Q: The target is maleylacetoacetate isomerase-like isoform X1, from Haliotis.
Target sequence: MSKEMILYGCSRSSCTWRVKIALAIKGIQYEDVAVTDESMTGYGFQQNWPAFLKASPLQQVPALVHGEWSFIQSIAIMEYLDEIQPDPPLMPVAPVLRAKTRALAETVVSAVQPFQAHNETLVSRVGGEEKFKEWAEFWIHKGFAAIEVMLKDTHGKCCIADDVTVADLCLVPQYDNAVNRYNIDVNQYPTMSKIAEHCLKLEPFSSTRPPVA
Starting binder: MPTIAEFVETEGMTIEEAIKRADEMAQEVANDDSLTDEEKFQALQAIYEEFKALTAANPDIVLKNVKAISSGYARRLFRDMLKYKRRYLAALAR

Folding the sequences together gives this model.
């Protein structure tokens, strides 16, 4: 890695955490730039804001800059990192396992995380904090129930056998957020819980874990 | 060097055995001191592509053997192939 690598993120972002774990697994050095601790809007103010807006047209974290190029969306970023530095790999080789890895990752990214991301505008539109909590809990439980079923096909110590993949990189931050922010009773999801607790003991996860507020 | 498909045809082995044989063939290549880094990379790449083809054609076998195939054979084969690719490319850059 001869070119500068910069991660624009937020300490409270599960999506940012996915990419930090990937960078730690790969041993890639990077400049860690915080833009906000909350959601990203067009209205936050920091001295790094103009560079962030250039890198992230959605005005969301994470955004990765590598030399002259920028990337958004955590799965796309992790795939890029895995392609430029393939060892250790973040994906299995067999096509059926690759498809199941992506399906697990995409269930978190597209079916759970967006519906439980707290921001004041969404809270107001759904009818206040209590309604938002009920809404977020519904989507978390729906996604976790599906993931628990999906894991039966492939799991070992991790989502896919015993090696960390992008599925674990997406699932574990969502699991941690569900427990610590929403007090979700994860006893209903024993396979997922065992995997997440195993992964949280691994150095790349533990060393990048956000502090509990 | 015989392909995995040739072993299946001549030995009558199961697809599970053929997939395991790919790992054994890769170890033989890596341990063959008569091969250059380029020759090791090229042979490992051919084995890797054949391994991928077998797993693509046999998803039921992959799902019955997830740990051995994914955490064992595939991971080792991929990392060995990359090792000799990097060594070969590094030698060319000099």
């Amino acid at each position: 890695m001869s070119k500068e690598m910069i991660l624009y993120g937020c300490s409270r972002s599960s999506c940012t955490w996915r990419v930090k774990i990937a960078l730690a697994i790969k041993g890639i050095q990077y400049e860690d730039v915080a833009v906000t601790d909350e959601s990203m809007t067009g209205y936050g103010f920091q001295q790094n804001w103009p560079a962030f807006l250039k890198a992230s047209p959605l005005q969301q974290v994470p955004a990765l800059v590598h030399g002259e190029w920028s990337f958004i969306q955590s799965i796309a970023i992790m795939e890029y990192l895995d392609e430029i530095q393939p060892d250790p790999p973040l994906m299995p080789v067999a096509p059926v396992l690759r498809a199941k890895t992506r399906a697990l990752a995409e269930t978190v990214v597209s079916a759970v995380q967006p519906f439980q991301a707290h921001n004041e505008t969404l809270v107001s539109r759904v009818g206040g904090e209590e309604k938002f909590k009920e809404w977020a809990e519904f989507w978390i439980h729906k996604g976790f129930a599906a993931i628990e079923v999906m894991l039966k096909d492939t799991h070992g110590k991790c989502c896919i056998a015993d090696d960390v993949t992008v599925a674990d990189l997406c699932l574990v931050p969502q699991y941690d957020n569900a427990v610590n922010r929403y007090n979700i009773d994860v006893n209903q999801y024993p396979t997922m819980s065992k995997i997440a607790e195993h992964c949280l003991k691994l150095e790349p996860f533990s060393s990048t874990r956000p502090p509990v507020a | 060097m015989p392909t995995i498909a040739e072993f299946v045809e001549t030995e009558g082995m199961t697809i599970e055995e053929a997939i395991k044989r790919a790992d054994e063939m890769a170890q033989e290549v890596a341990n063959d001191d008569s091969l250059t880094d380029e020759e090791k990379f090229q042979a490992l790449q051919a084995i890797y592509e054949e391994f991928k083809a077998l797993t693509a054609a046999n998803p039921d076998i992959v799902l019955k053997n997830v740990k051995a195939i994914s955490s064992g054979y595939a991971r080792r084969l991929f990392r060995d192939m990359l090792k000799y690719k990097r060594r070969y490319l590094a030698a060319l850059a000099r």
Nothing discussed here has been made or tested in a lab; the structures and the effects on binding are all computed predictions. The first round works on the starting design, which is the running best for now. Lys67, in binder helix 5, lies against the target's Asp162 and forms a salt bridge with it. Ser71, one turn further along, hydrogen-bonds to Asp163 and to the backbone of Asp162. Should I prioritize Lys67 to His with Ser71 to Lys when choosing which binders to make?

A: No, deprioritize the pair; predicted binding falls. His67 now rests on the target's Ala161, and Lys71 makes only marginal contact with Asp162 and Asp163. Arg75 and Arg86 also lose contacts with the target's Asp163 and Asp87. A likely reason is that His, usually neutral, answers Asp162 less well than Lys does, though the pair can't be split. The starting design stays the running best.

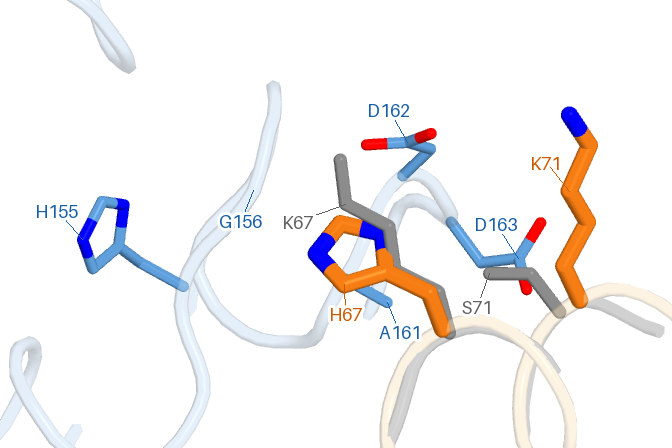
Lys67 to His and Ser71 to Lys, with the old side chains in gray, the new ones in orange and the target's His155, Gly156, Ala161, Asp162 and Asp163 in blue. In every panel, a dashed line is a polar contact in that particular model; the discussion ignores those that don't recur across predictions.

Q: The next round changes Lys67 to Arg and Pro59 to Ala. Pro59, in helix 4, sits on the target's Val96. When you have a moment, I would like to know how this variant compares with the running best in its predicted affinity for the target.

A: It falls far short of the running best in the predictions. Arg67 keeps a salt bridge with Asp162 and also reaches Ala161, while Ala59 still touches Val96. Ala offers less nonpolar surface than Pro, which may weaken that contact, but the listed contacts hardly explain so large a drop, and neither mutation can be blamed alone. Both are dropped.

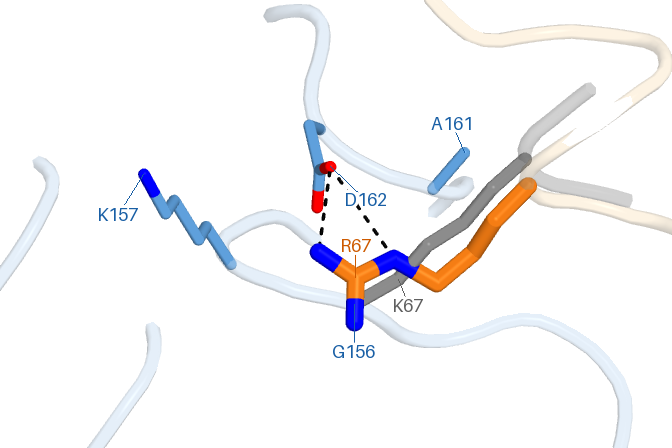
Lys67 to Arg, beside the target's Gly156, Lys157, Ala161 and Asp162.

Q: Now Lys67 changes by itself, to Leu, so its salt bridge with Asp162 is at stake. Does Lys67 to Leu hurt the binder's predicted binding?

A: Yes, it is expected to hurt binding. Leu67 settles on the target's Ala161, and Ser71 loses its hydrogen bond to the backbone of Asp162. Leu has no charge to offer an acidic residue, which probably accounts for the loss. The starting design still stands.

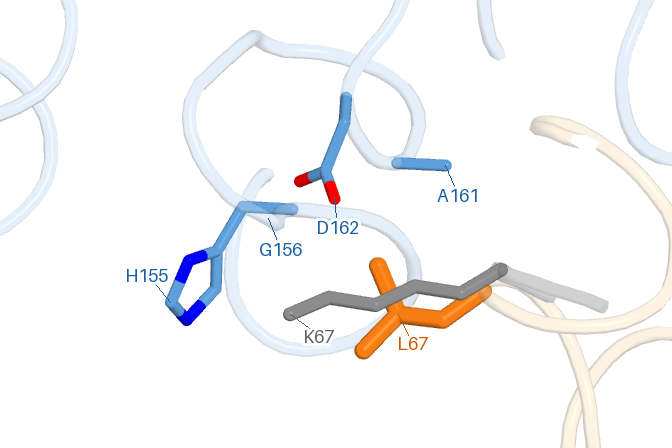
Lys67 to Leu, beside the target's His155, Gly156, Ala161 and Asp162.

Q: Arg75, also in helix 5, lies against the target's Pro89 and Asp163 and forms a salt bridge with Asp163. Should I prioritize Arg75 to Ala?

A: No, deprioritize it; predicted binding falls. Ala75 still touches Pro89 but has lost Asp163. Nearby, Lys67 and Ser71 loosen their hold on Asp162, and Phe78 comes away from Pro89. The simplest inference is that Asp163 misses its positively charged partner. The mutation is not kept.

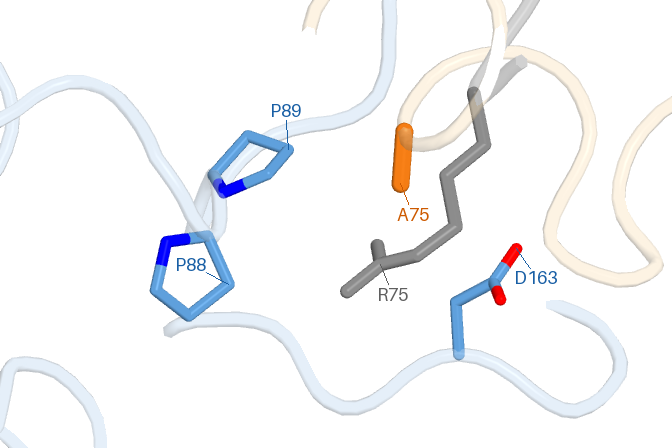
Arg75 to Ala, beside the target's Pro88, Pro89 and Asp163.

Q: Ala74, the neighbor of Arg75 in helix 5, rests on the target's Val93. How does the Ala74 to Leu variant compare with the running best in predicted affinity?

A: It falls short of the running best, by the predictions. Leu74 still touches Val93, but Phe51, in helix 3, no longer does. The larger side chain may be crowding out a neighbor that shares the same valine. Ala74 stays.

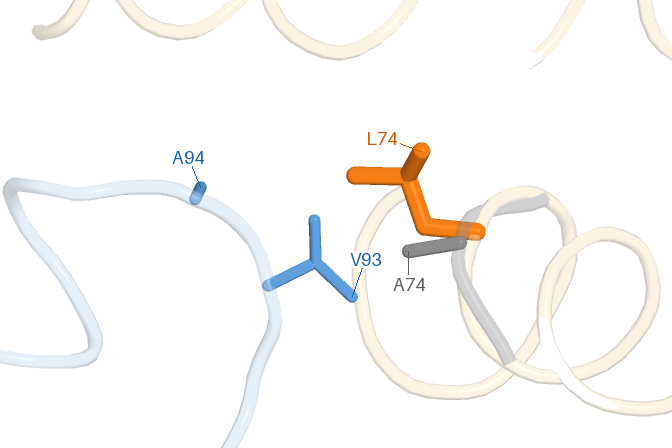
Ala74 to Leu, beside the target's Val93 and Ala94.

Q: This round goes to Thr10, in helix 1, and Asp33, in a loop. Neither has a steady contact with the target. Do Thr10 to Glu and Asp33 to Pro hurt predicted binding?

A: No, predicted binding is essentially unchanged. Glu10 and Pro33 don't touch the target either, and the only difference is a new contact between the binder's Leu82 and the target's Asp87. Positions away from the interface would be expected to matter little. With no gain to carry forward, the starting design remains the reference.

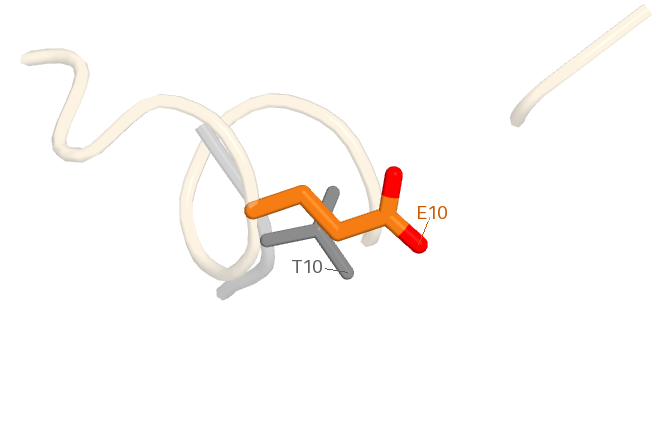
Thr10 to Glu, with no target residue close enough to be drawn.

Q: Leu63, in helix 4, lies against the target's Val96 and Lys100. Should I prioritize Leu63 to Asp together with Lys67 to Met, which again removes the charge facing Asp162?

A: No, deprioritize the pair; predicted binding falls heavily. The model can't place either new side chain with confidence, so there are no new contacts to read. A charged Asp is a poor match for Val96, and Met can't pair with Asp162; either could contribute, and the round doesn't separate them. Both are dropped.

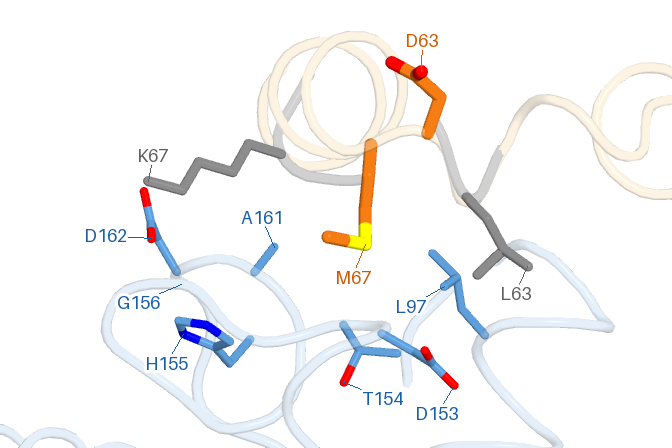
Lys67 to Met and Leu63 to Asp, near the target's Leu97, Asp153, Thr154, His155, Gly156, Ala161 and Asp162.

Q: Pro59, on the target's Val96, now becomes Glu, and Leu82, which touches the target's Pro86 from helix 5, becomes Ile. How does this variant compare with the running best in predicted affinity?

A: It is predicted to fall far short. Glu59 still touches Val96 and Ile82 still touches Pro86, but Arg86 loses its salt bridge with the target's Asp87. A charged side chain against a valine is a plausible cause, though the Leu82 mutation came with it. The running best doesn't change.

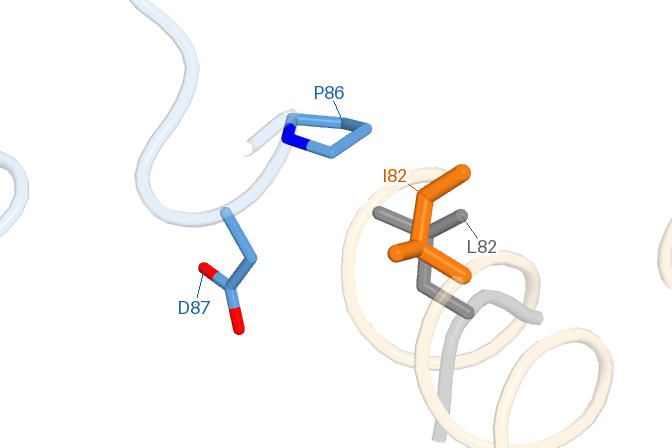
Leu82 to Ile, beside the target's Pro86 and Asp87.

Q: Next, Lys67 becomes Ser and Arg75 becomes Tyr, so both residues that form salt bridges with Asp162 and Asp163 change at once. Does that hurt predicted binding?

A: Yes, the predictions have it hurting binding. Ser67 only grazes the target's Ala161. Tyr75 still lies against Pro89 and Asp163, and Leu82 gains a contact with Asp87. Contact at position 75 survives but its charge doesn't, so the likely loss is in the pairing with the two acids. Neither mutation is kept.

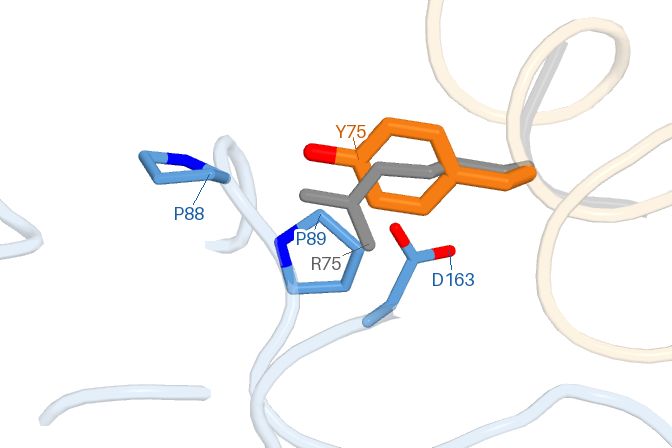
Arg75 to Tyr, beside the target's Pro88, Pro89 and Asp163.

Q: Tyr48, in helix 3, and Ala74 both touch the target's Val93. Should I prioritize Tyr48 to Ala with Ala74 to Phe?

A: No, deprioritize the pair; predicted binding falls sharply. Neither new residue keeps a steady contact with the target, and Lys67 and Ser71 lose their interactions with Asp162. Ala48 is probably too short to reach Val93, while Phe74 may be too bulky for its place. The two effects can't be told apart, and the starting design stands.

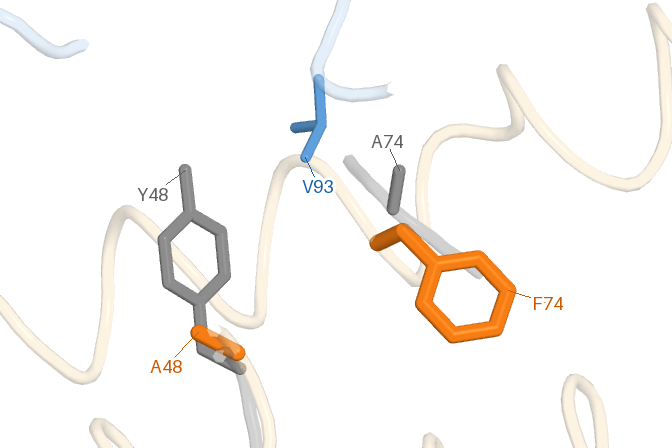
Ala74 to Phe and Tyr48 to Ala, beside the target's Val93.

Q: Phe51 also rests on Val93, and Arg79, in helix 5, forms a salt bridge with the target's Asp87. How does the variant with Phe51 to Ile and Arg79 to Asn compare with the running best in predicted affinity?

A: It falls far short of it in the predictions. Ile51 has no steady contact with the target, and Asn79 makes only faint contact with Asp87 and Pro89, although Leu82 gains Asp87. Ile is smaller than Phe and Asn carries no charge, so either change could cost binding. Both are dropped.

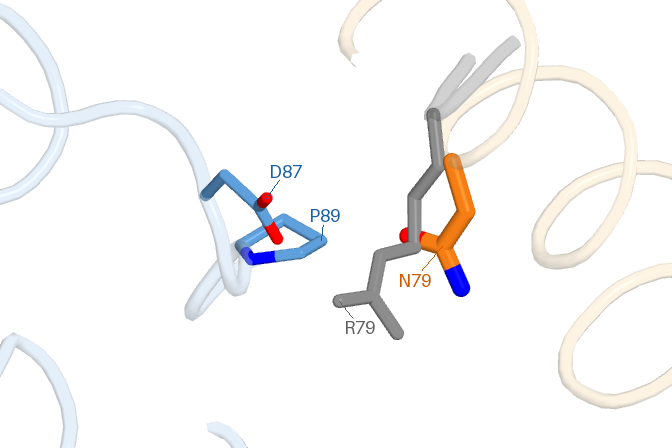
Arg79 to Asn, beside the target's Asp87 and Pro89.

Q: Ala68, in helix 5, has no steady contact with the target. Does Ala68 to Lys hurt predicted binding?

A: No, it is predicted to help. Lys68 doesn't touch the target either. Arg79 gains Pro89 and Leu82 gains Asp87, while Lys67 keeps its contact with Asp162 but loses the salt bridge. The added positive charge may suit a target surface with several acids, but the contacts don't settle the reason. Lys68 is carried forward, and this design becomes the running best.

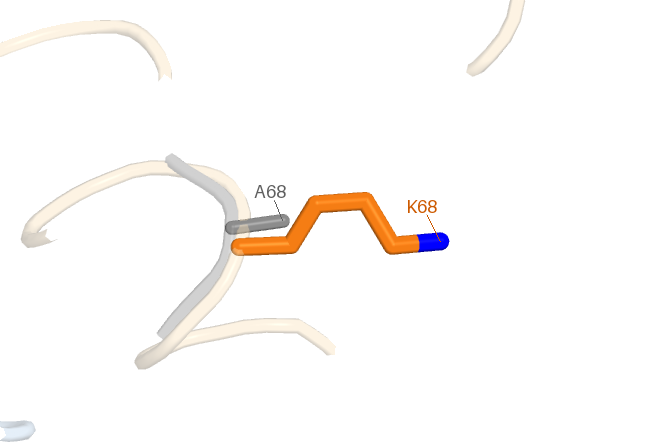
Ala68 to Lys, with no target residue close enough to be drawn.

Q: With Lys68 in place, the next mutation is at Val66, in helix 5, which lies against the target's Leu97, Thr154 and Ala161. Should I prioritize Val66 to Ser?

A: No, deprioritize it; predicted binding falls steeply. Ser66 keeps only Leu97, and Arg79 loses Pro89. Ser is smaller and more polar than Val, so it probably fills this largely nonpolar spot poorly. Val66 stays.

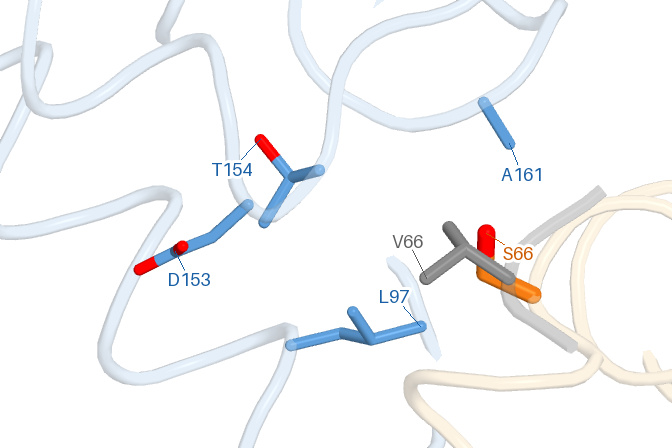
Val66 to Ser, beside the target's Leu97, Asp153, Thr154 and Ala161.

Q: In the running best, Leu82 touches the target's Pro86 and Asp87. How does Leu82 to Glu compare with it in predicted affinity?

A: It matches the running best closely, as modelled. Glu82 puts a negative charge near Asp87, and Arg79 loses its contacts with Asp87 and Pro89. Against that, Lys67 regains its salt bridge with Asp162, Arg75 hydrogen-bonds to the backbone of Pro89, and Phe78 reaches Asp87. These gains may offset the like charges. The Lys68 design remains the running best, with Leu82.

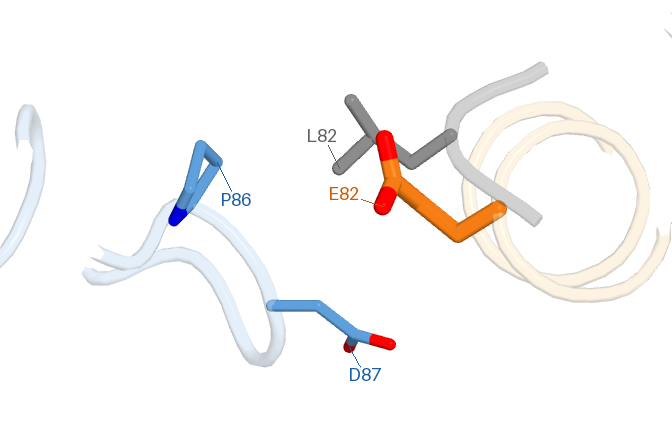
Leu82 to Glu, beside the target's Pro86 and Asp87.

Q: Phe78, in helix 5, lies against the target's Pro86 and Pro89, while Phe7, in helix 1, has no steady contact. Do Phe7 to Leu and Phe78 to Thr hurt predicted binding?

A: No, the pair is predicted to help. Leu7 still has no target contact, and Thr78 only brushes Pro89 and Val93. Arg75 lets go of Pro89, and Arg79 loses its salt bridge with Asp87. Fewer contacts with a better prediction is a result the contacts don't explain, and the round doesn't show which mutation helps. Leu7 and Thr78 join Lys68 in the new running best.

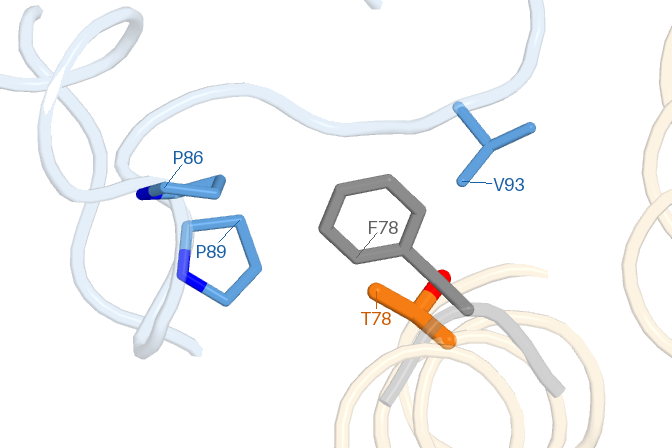
Phe78 to Thr, beside the target's Pro86, Pro89 and Val93.

Q: On that design, Ser71 still hydrogen-bonds to Asp163 and to the backbone of Asp162, and Leu82 touches Pro86 and Asp87. Should I prioritize Ser71 to Ala with Leu82 to Thr?

A: No, deprioritize the pair; predicted binding falls a long way. Ala71 makes only slight contact with Ala161, Asp162 and Asp163. Thr82 keeps Asp87 but not Pro86, and Arg86 loses its salt bridge with Asp87, even as Thr78 gains Pro89 and Arg79 regains Asp87. Ala can't make the side-chain hydrogen bonds that Ser does, a likely part of the loss, though Leu82 changed too. Neither mutation is kept.

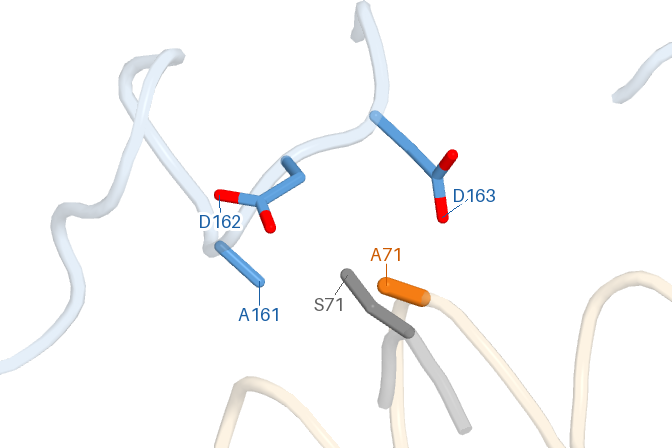
Ser71 to Ala, beside the target's Ala161, Asp162 and Asp163.

Q: Which design is the overall best, then?

A: The one carrying Lys68, Leu7 and Thr78, which is predicted to bind far better than the starting design.
Final binder: MPTIAELVETEGMTIEEAIKRADEMAQEVANDDSLTDEEKFQALQAIYEEFKALTAANPDIVLKNVKKISSGYARRLTRDMLKYKRRYLAALAR

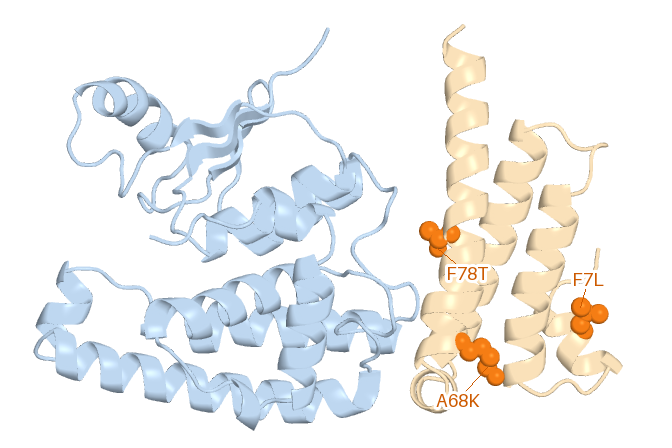
The whole final complex, with the target in pale blue, the binder in pale orange and the side chains that differ from the start as orange spheres.

Q: What does this target want from a binder?

A: The predictions favor a helix 5 that sets positive and polar side chains against the target's acidic loop. Arg75 suits Asp163, and both replacements that remove its charge fare worse, Ala on its own and Tyr in a pair. Lys at 67 suits Asp162: Leu alone costs binding, and every other replacement there sits in a losing pair. That includes Arg, which keeps the charge, so Arg alone remains an open question. Ser71 is best left as it is, since Lys and Ala both appear in losing pairs.

The nonpolar part of the target wants nonpolar partners. Val66 has the clearest support, because Ser alone brings a large predicted loss. Pro59 and Leu63 face Val96, and charged replacements there come with large losses, though always beside a second mutation. Around Val93, the predictions favor keeping Tyr48 and Phe51 with a small Ala74 between them; Leu at 74 is worse alone, and Phe is part of a losing pair.

Some positions have more room. Glu at 82 changes little, while Ile and Thr there appear only in losing pairs. Lys at 68 helps without touching the target, and Thr at 78 belongs to a helpful pair, so contact counts alone are a poor guide. What to avoid is uncharged side chains opposite Asp162 and Asp163, polar or charged ones against Val96 and Leu97, and bulk at position 74.